# Reshaping a helical minibinder for a Chitinophagaceae sigma factor sensor

The target, a sensor of an ECF-type sigma factor from a Chitinophagaceae bacterium (possibly a single domain): MKRVLFFTIFAVLAHFVNAQGGGRGAKKGERIQALKVAYMTHVLKLTPTEAQTFWPIYNTYFEETKKARVNNKEDELKYQEEALNIKKKYKPEFKKVLNDDNRVNLVFKAERDFLTELQKEVKKRIQQKQKANSSLEALE

The starting minibinder, 92 residues long: DDDDDDDDEERLERIRRLIKKLRTQLDEIFDKEQNNPDDPEIAEDLEDLIDDIEEVAELVVDFKNSNGGDAPDTEELMEILLELFEEAIILQ

A model of the two together, with the target as the first chain:
């Protein structure tokens, strides 16, 4: 189920990237965030009510994490320590919305899985482009 | 020291220059985030960087395939590109 949703959303994202500013649903600068929202909403099985409360909390959590990354650009261990402390700080906030320890743990897993799925899709698009180019060379 | 080796080295140097450019783009985004995290250009710059990383990855794969799929330097370059991609996504 999440792989079917992810493929559909990623195909739309790939179309928006190629079409530059003419895409449906998201403005430039919002494409990856929109894909992340759709992916995690599906994986966490957020109800509409849960999504309305969850996403402001997640966005605040993620802004703190970005600040930790930027502030510790040259100190990987310090970044990892701060990122973990931020996760611990927001764990009870996610619990208030999701009311399930397994779903709270899935927030952090889904965040990591989103990166992995994006990397896989990029690799697949490159392979498909090369296959198309090889077919054109054979016809010539 | 034949003509094929010289051409390959020039292609690798071009790819390395493009990767250095990508690192510079990422560094500029880090500076924007630190100085003005509300800058609406940050998200747009990140999407441009992600597009540019993919384009360079295509050049690396094209170079690898031109050399029969056996180019250890290209694996290193792909690892650098994946690390840049990860850094860009973390800022999204």
């Amino acid at each position: 189920m999440k792989r079917v949703l992810f493929f559909t959303i990623f195909a739309v994202l790939a179309h928006f990237v190629n079409a530059q500013g003419g895409g449906r649903g998201a403005k430039k600068g919002e494409r990856i965030q929109a894909l992340k929202v759709a992916y995690m909403t599906h994986v966490l099985k957020l109800t509409p009510t849960e999504a309305q409360t969850f996403w402001p909390i997640y966005n605040t959590y993620f802004e703190e994490t970005k600040k930790a990354r930027v502030n510790n650009k040259e100190d990987e261990l310090k970044y990892q320590e701060e990122a973990l402390n931020i996760k611990k700080k927001y764990k009870p906030e996610f619990k208030k919305v999701l009311n399930d320890d397994n779903r709270v743990n899935l927030v952090f897993k889904a965040e990591r899985d989103f990166l992995t799925e994006l990397q896989k899709e990029v690799k697949k698009r490159i392979q498909q482009k090369q296959k198309a180019n090889s077919s054109l060379e054979a016809l010539e | 020291d034949d003509d094929d080796d010289d051409d390959d080295e020039e292609r690798l140097e071009r790819i390395r220059r493009l990767i250095k450019k990508l690192r510079t783009q990422l560094d500029e985004i880090f500076d924007k985030e630190q100085n003005n995290p509300d800058d609406p250009e940050i998200a747009e710059d990140l999407e441009d960087l992600i597009d540019d990383i993919e384009e360079v990855a295509e050049l690396v794969v094209d170079f690898k395939n031109s050399n029969g799929g056996d180019a250890p330097d290209t694996e290193e370059l792909m690892e650098i590109l994946l690390e840049l991609f990860e850094e860009a996504i973390i800022l999204q």

The site was largely helical and rich in basic residues. The binder's first helix lay against target Lys66, Arg69, Val70 and Lys73. Its second ran from target Lys28–Ile32, where a loop enters a helix, to Val122–Gln130, and its third met target Leu115, Leu118, Gln119 and Lys123. All structures and changes in binding described here came from computation, and none was measured.

Each mutant was built on the current lead, initially the starting design, and compared with it. Replacements always refer to the binder.

## 1. Glu47Asp

Glu47Asp was predicted to be neutral and was not kept. In helix 2, Glu47 had hydrogen-bonded to the target backbone from Gly29 to Ile32 and formed a salt bridge with Arg31. The shorter aspartate bonded to the backbone of target Lys28 and Gly29 instead. New salt bridges, including binder Asp51 to target Lys28, may have offset the losses.

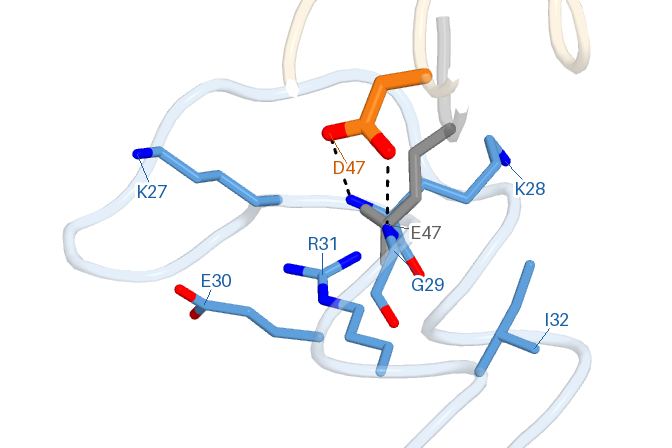
Glu47Asp beside target Lys27–Ile32, with the old side chain gray, the new one orange and target residues blue. Each close-up shows one of several predicted models, with close polar atoms joined by dashes; some don't hold up in repeat predictions, and the text doesn't count them.

## 2. Leu91Trp

Predicted affinity was far lower with Leu91Trp. Near the end of helix 3, Leu91 had only grazed target Phe62, Lys66, Arg69 and Val70. The mutant could not be placed reliably, so lack of room for the indole ring is only a plausible explanation.

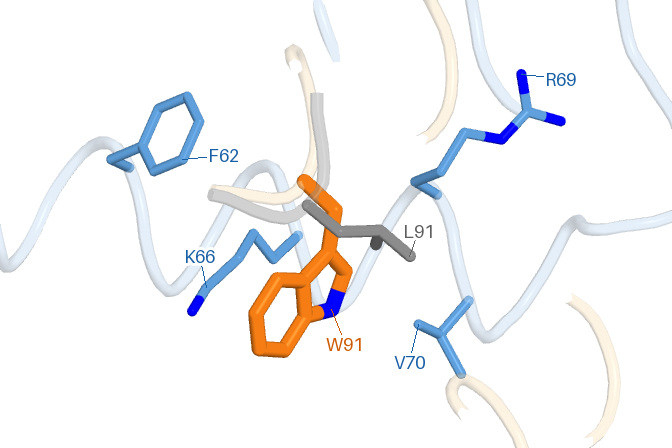
Leu91Trp laid onto the earlier pose, near target Phe62, Lys66, Arg69 and Val70.

## 3. Ile89Trp

Ile89Trp was predicted to be severely damaging. Ile89, in helix 3, had rested against target Leu115 and Leu118, and no dependable complex emerged with tryptophan. This hydrophobic patch probably suits a compact aliphatic side chain.

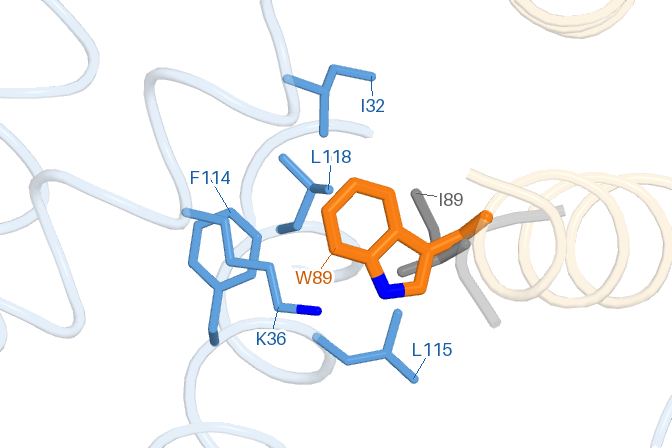
Ile89Trp with target Ile32, Phe114, Leu115 and Leu118.

## 4. Gln34Ile

Gln34Ile was predicted to be tolerated, without displacing the current lead. Both side chains lay against target Val70 from helix 1, and making that contact more hydrophobic brought no evident gain.

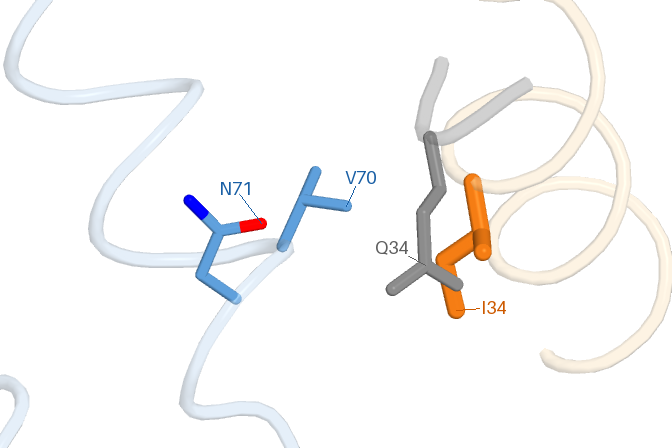
Gln34Ile next to target Val70 and Asn71.

## 5. Gln34Phe/Asp51Ile/Asp62Tyr/Ile90Ser

Together, Gln34Phe/Asp51Ile/Asp62Tyr/Ile90Ser were predicted to be strongly deleterious. Binder Gln34 and Ile90 had contacted target Val70 and Arg69, while the two helix 2 aspartates only brushed target Gln20 and Gln130. The mutant removed acids facing a basic target and shrank a packing side chain, but its pose was uncertain and no single replacement could be blamed.

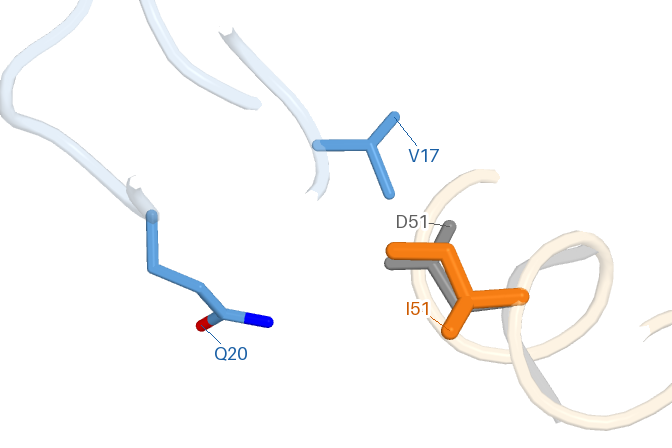
Asp51Ile laid onto the earlier pose, near target Val17 and Gln20.

## 6. Gln92Pro

With Gln92Pro, predicted affinity fell steeply. The binder's last residue, just beyond helix 3, had leaned on target Ile32, and the mutant found no convincing placement. Proline lacks a backbone NH and has little reach, so it may have distorted the helix end or lost that contact.

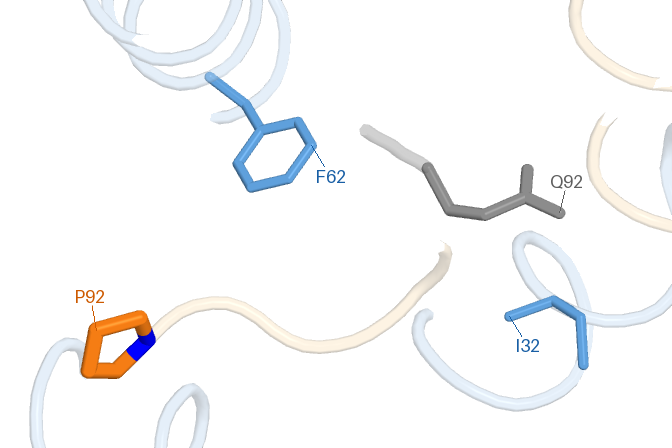
Gln92Pro laid onto the earlier pose, beside target Ile32 and Phe62.

## 7. Leu82Met

Leu82Met was predicted to be highly advantageous and became the current lead. In helix 3, Leu82 had contacted target Lys123 alone. Methionine kept that contact and added packing against target Gln119, along with a backbone hydrogen bond to it. Its flexible, unbranched side chain probably fitted better between these long polar residues.

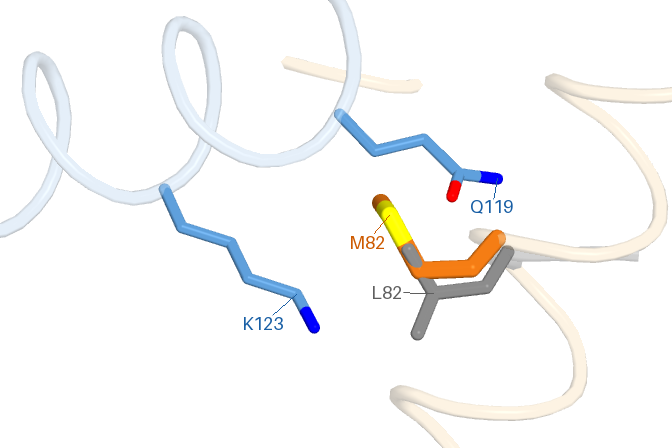
Leu82Met with target Gln119 and Lys123.

## 8. Glu47His

Predicted affinity was lower for Glu47His. Histidine lay against target Lys27 and Lys28 but made none of the glutamate's hydrogen bonds to the Gly29–Ile32 backbone. Neighbouring binder acids changed partners, with Glu54 leaving target Arg125 for Lys28. Since aspartate had been tolerated, a carboxylate seemed to matter here, probably because it accepts bonds from the exposed NH groups where a helix begins.

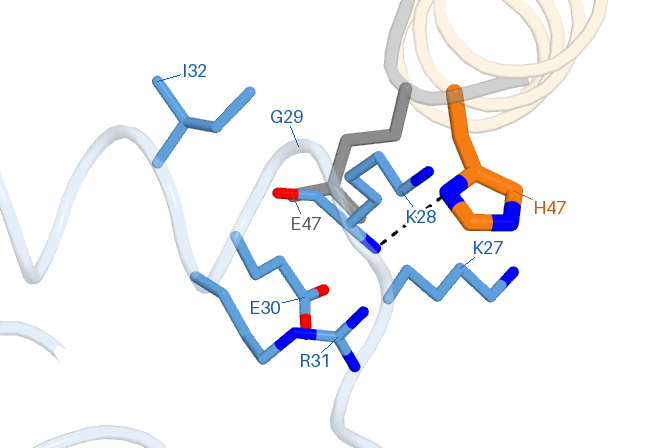
Glu47His against target Lys27–Ile32.

## 9. Glu58Val

Glu58Val was predicted to be deleterious. Valine preserved this helix 2 position's contact with target Ile126 but lost the salt bridge to Lys129, which binder Glu54 took up. Binder Met82 also lost its hold on target Gln119. Glutamate probably suited the spot by offering both a nonpolar stem and a charged tip.

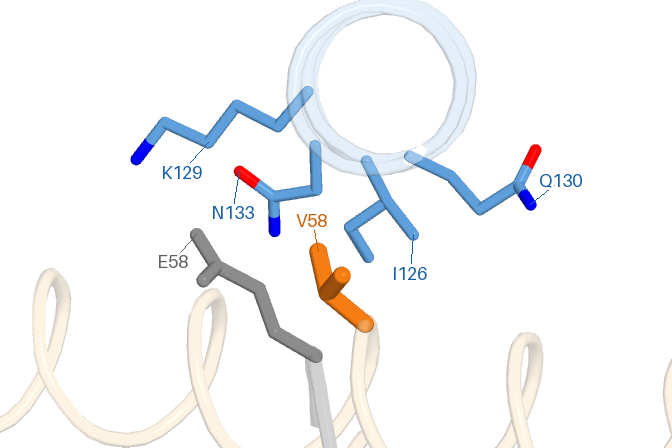
Glu58Val with target Ile126, Lys129, Gln130 and Asn133.

## 10. Glu87Tyr

Glu87Tyr left predicted affinity essentially unchanged and was set aside. Glu87, in helix 3, had no persistent partner in the current lead, whereas tyrosine lay against target Arg69. Binder Glu47 meanwhile slipped from target Arg31 toward Lys28, perhaps cancelling any gain.

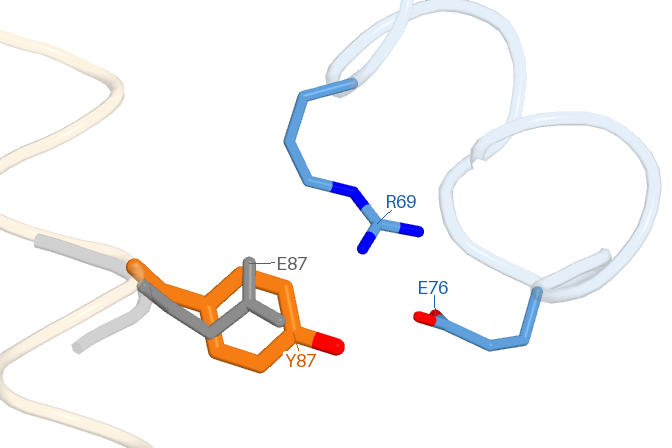
Glu87Tyr near target Arg69 and Glu76.

## 11. Ile90Met

Ile90Met was predicted to be neutral, so isoleucine stayed. The longer methionine kept the contact from helix 3 to target Arg69 and also reached Tyr79, while binder Glu47 lost part of its grip on target Arg31 and Ile32. The extra reach brought no net advantage.

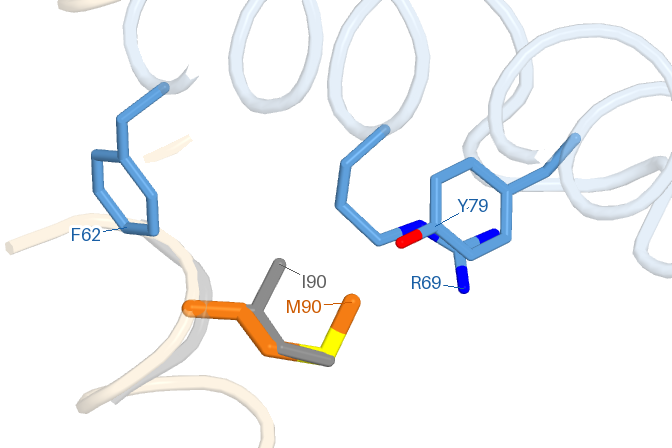
Ile90Met among target Phe62, Arg69 and Tyr79.

## 12. Glu58Ile/Phe85Tyr/Glu86Phe/Ile89Glu

Predicted affinity was much lower for Glu58Ile/Phe85Tyr/Glu86Phe/Ile89Glu, and no trustworthy pose resulted. Binder Phe85 had covered target Leu115, Leu118, Gln119 and Val122, with Glu86 and Ile89 sharing that patch. Bringing a hydroxyl and a carboxylate to the target leucines was probably costly, as was removing the acid paired with target Lys129, but these effects could not be separated.

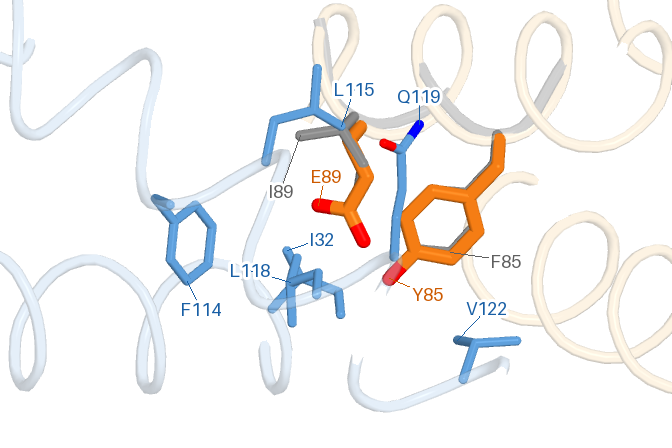
Phe85Tyr and Ile89Glu laid onto the earlier pose, facing target Leu115, Leu118, Gln119 and Val122.

## 13. Ala43Glu

Ala43Glu was predicted to be tolerated but was not carried forward. In helix 2, alanine had sat against target Gly29. Glutamate formed a salt bridge with target Lys27 yet also approached Glu30, so attraction and repulsion may have balanced.

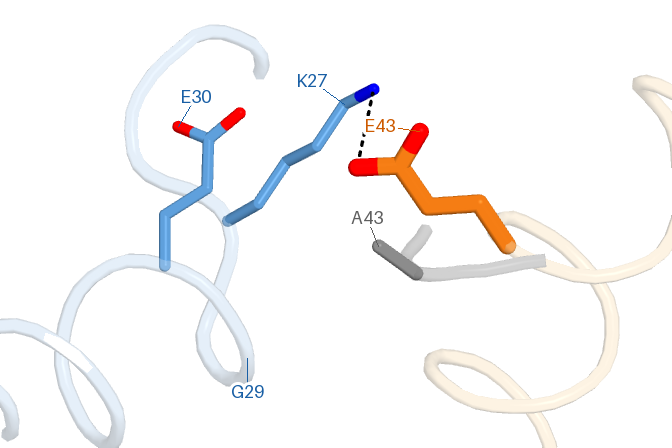
Ala43Glu beside target Lys27, Gly29 and Glu30.

## 14. Ala57Pro/Asn65Gln/Phe85Leu/Gln92Arg

The mutant Ala57Pro/Asn65Gln/Phe85Leu/Gln92Arg was predicted to be very damaging, and its position on the target was unresolved. Binder Ala57 and Asn65 had been marginal contacts of target Ile126 and Gln130. Proline could have disrupted helix 2, leucine offered less surface than Phe85, and arginine brought a charge toward target Ile32. Any of these might have contributed.

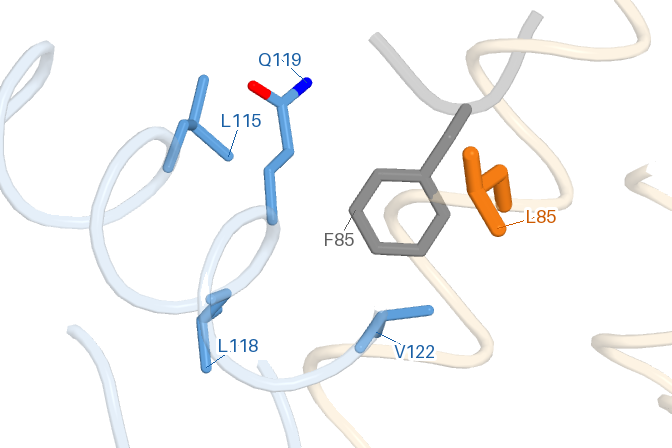
Phe85Leu with target Leu115, Leu118, Gln119 and Val122.

## 15. Ala43Pro/Glu47Asp/Phe85Val/Ile90Met

Ala43Pro/Glu47Asp/Phe85Val/Ile90Met lowered predicted affinity sharply. Binder Pro43 still touched target Gly29, Asp47 paired with target Arg31 but kept less of the backbone bonding, and Met90 reached target Tyr79. Binder Val85, however, scarcely met target Gln119 and had left Leu115, Leu118 and Val122. Asp47 and Met90 had each been tolerated alone, making loss of the ring the likeliest cause, although it was not isolated.

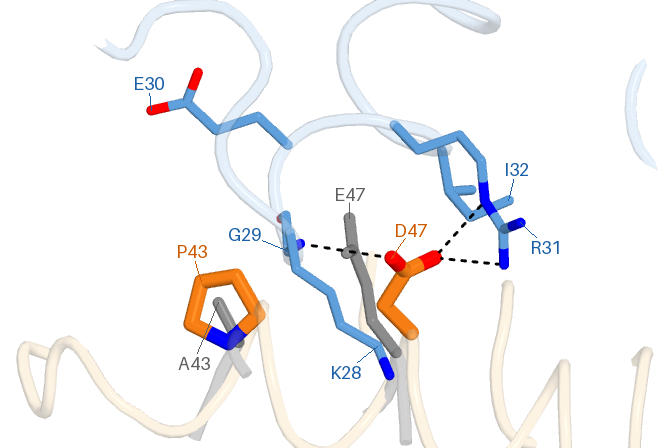
Glu47Asp and Ala43Pro along target Lys28–Ile32.

## 16. Asp27Glu

Predicted affinity hardly moved with Asp27Glu, and aspartate was retained. Either acid formed the salt bridge from helix 1 to target Lys73, whose flexible side chain presumably absorbed the difference in length.

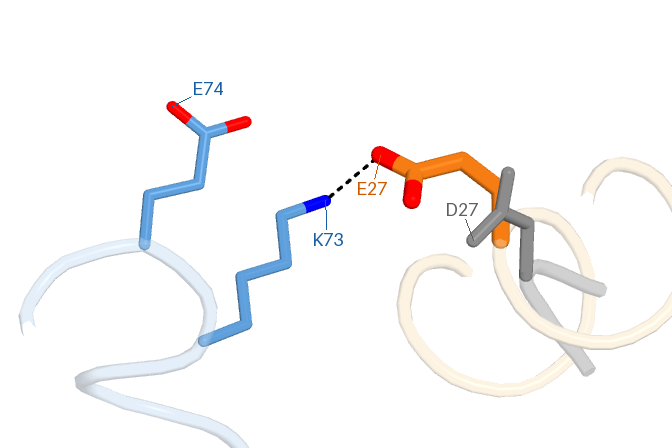
Asp27Glu near target Lys73 and Glu74.

## 17. Glu33Leu/Glu76Arg/Ile89Val/Gln92Met

Glu33Leu/Glu76Arg/Ile89Val/Gln92Met was predicted to be beneficial and became the current lead. Binder Leu33 and Met92 kept their predecessors' contacts with target Val70 and Ile32, now with nonpolar side chains. Binder Val89 still met target Leu115 and Leu118, while position 76 in helix 3 had no stable partner before or after. Binder Glu47 and Leu91 gained packing on target Ile32 and Arg69, respectively. Better hydrophobic matching may explain the gain, but the credit belonged to the set as a whole.

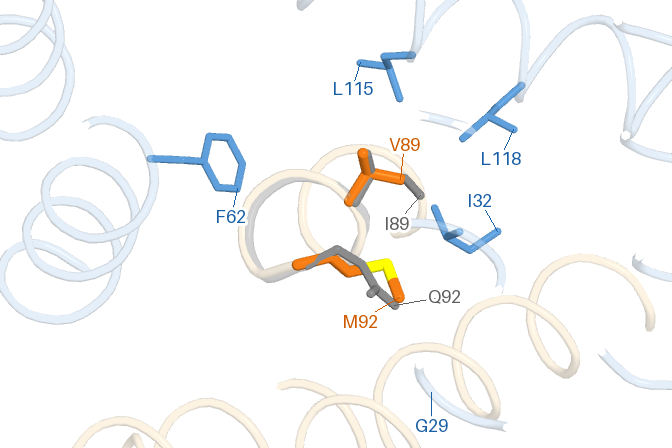
Ile89Val and Gln92Met with target Ile32, Phe62, Leu115 and Leu118.

## The final design

The best design carried Glu33Leu/Glu76Arg/Leu82Met/Ile89Val/Gln92Met. Its interface was modelled with confidence, and its predicted affinity was far higher than that of the starting design.

Its sequence: DDDDDDDDEERLERIRRLIKKLRTQLDEIFDKLQNNPDDPEIAEDLEDLIDDIEEVAELVVDFKNSNGGDAPDTERLMEILMELFEEAVILM

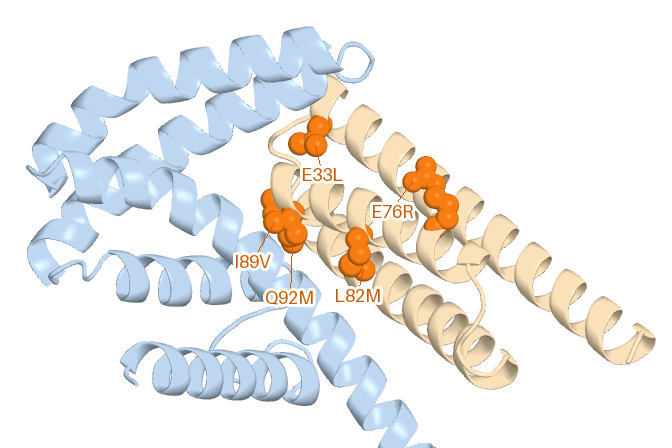
The whole final complex, with the target pale blue, the binder pale orange and side chains that differ from the start as orange spheres.

## What this target wants from a binder

The predictions favored a hydrophobic face on binder helix 3. Methionine at 82, against target Gln119 and Lys123, was the only replacement shown to help on its own. Phe85 covered target Leu115, Leu118 and Val122, and every mutant lacking it fared much worse, though all carried other changes. Compact isoleucine or valine suited position 89. Nonpolar residues at 33 and 92, facing target Val70 and Ile32, were favored as part of a group.

Around that face, the predictions favored acids on helix 2, especially a carboxylate at 47 for the target backbone around Gly29 and glutamate at 58 for target Lys129. Binder positions 27, 34, 43, 87 and 90 each accepted a replacement without gain. The changes to avoid were tryptophan at 89 or 91, proline at 92, and loss of the acids at 47 and 58.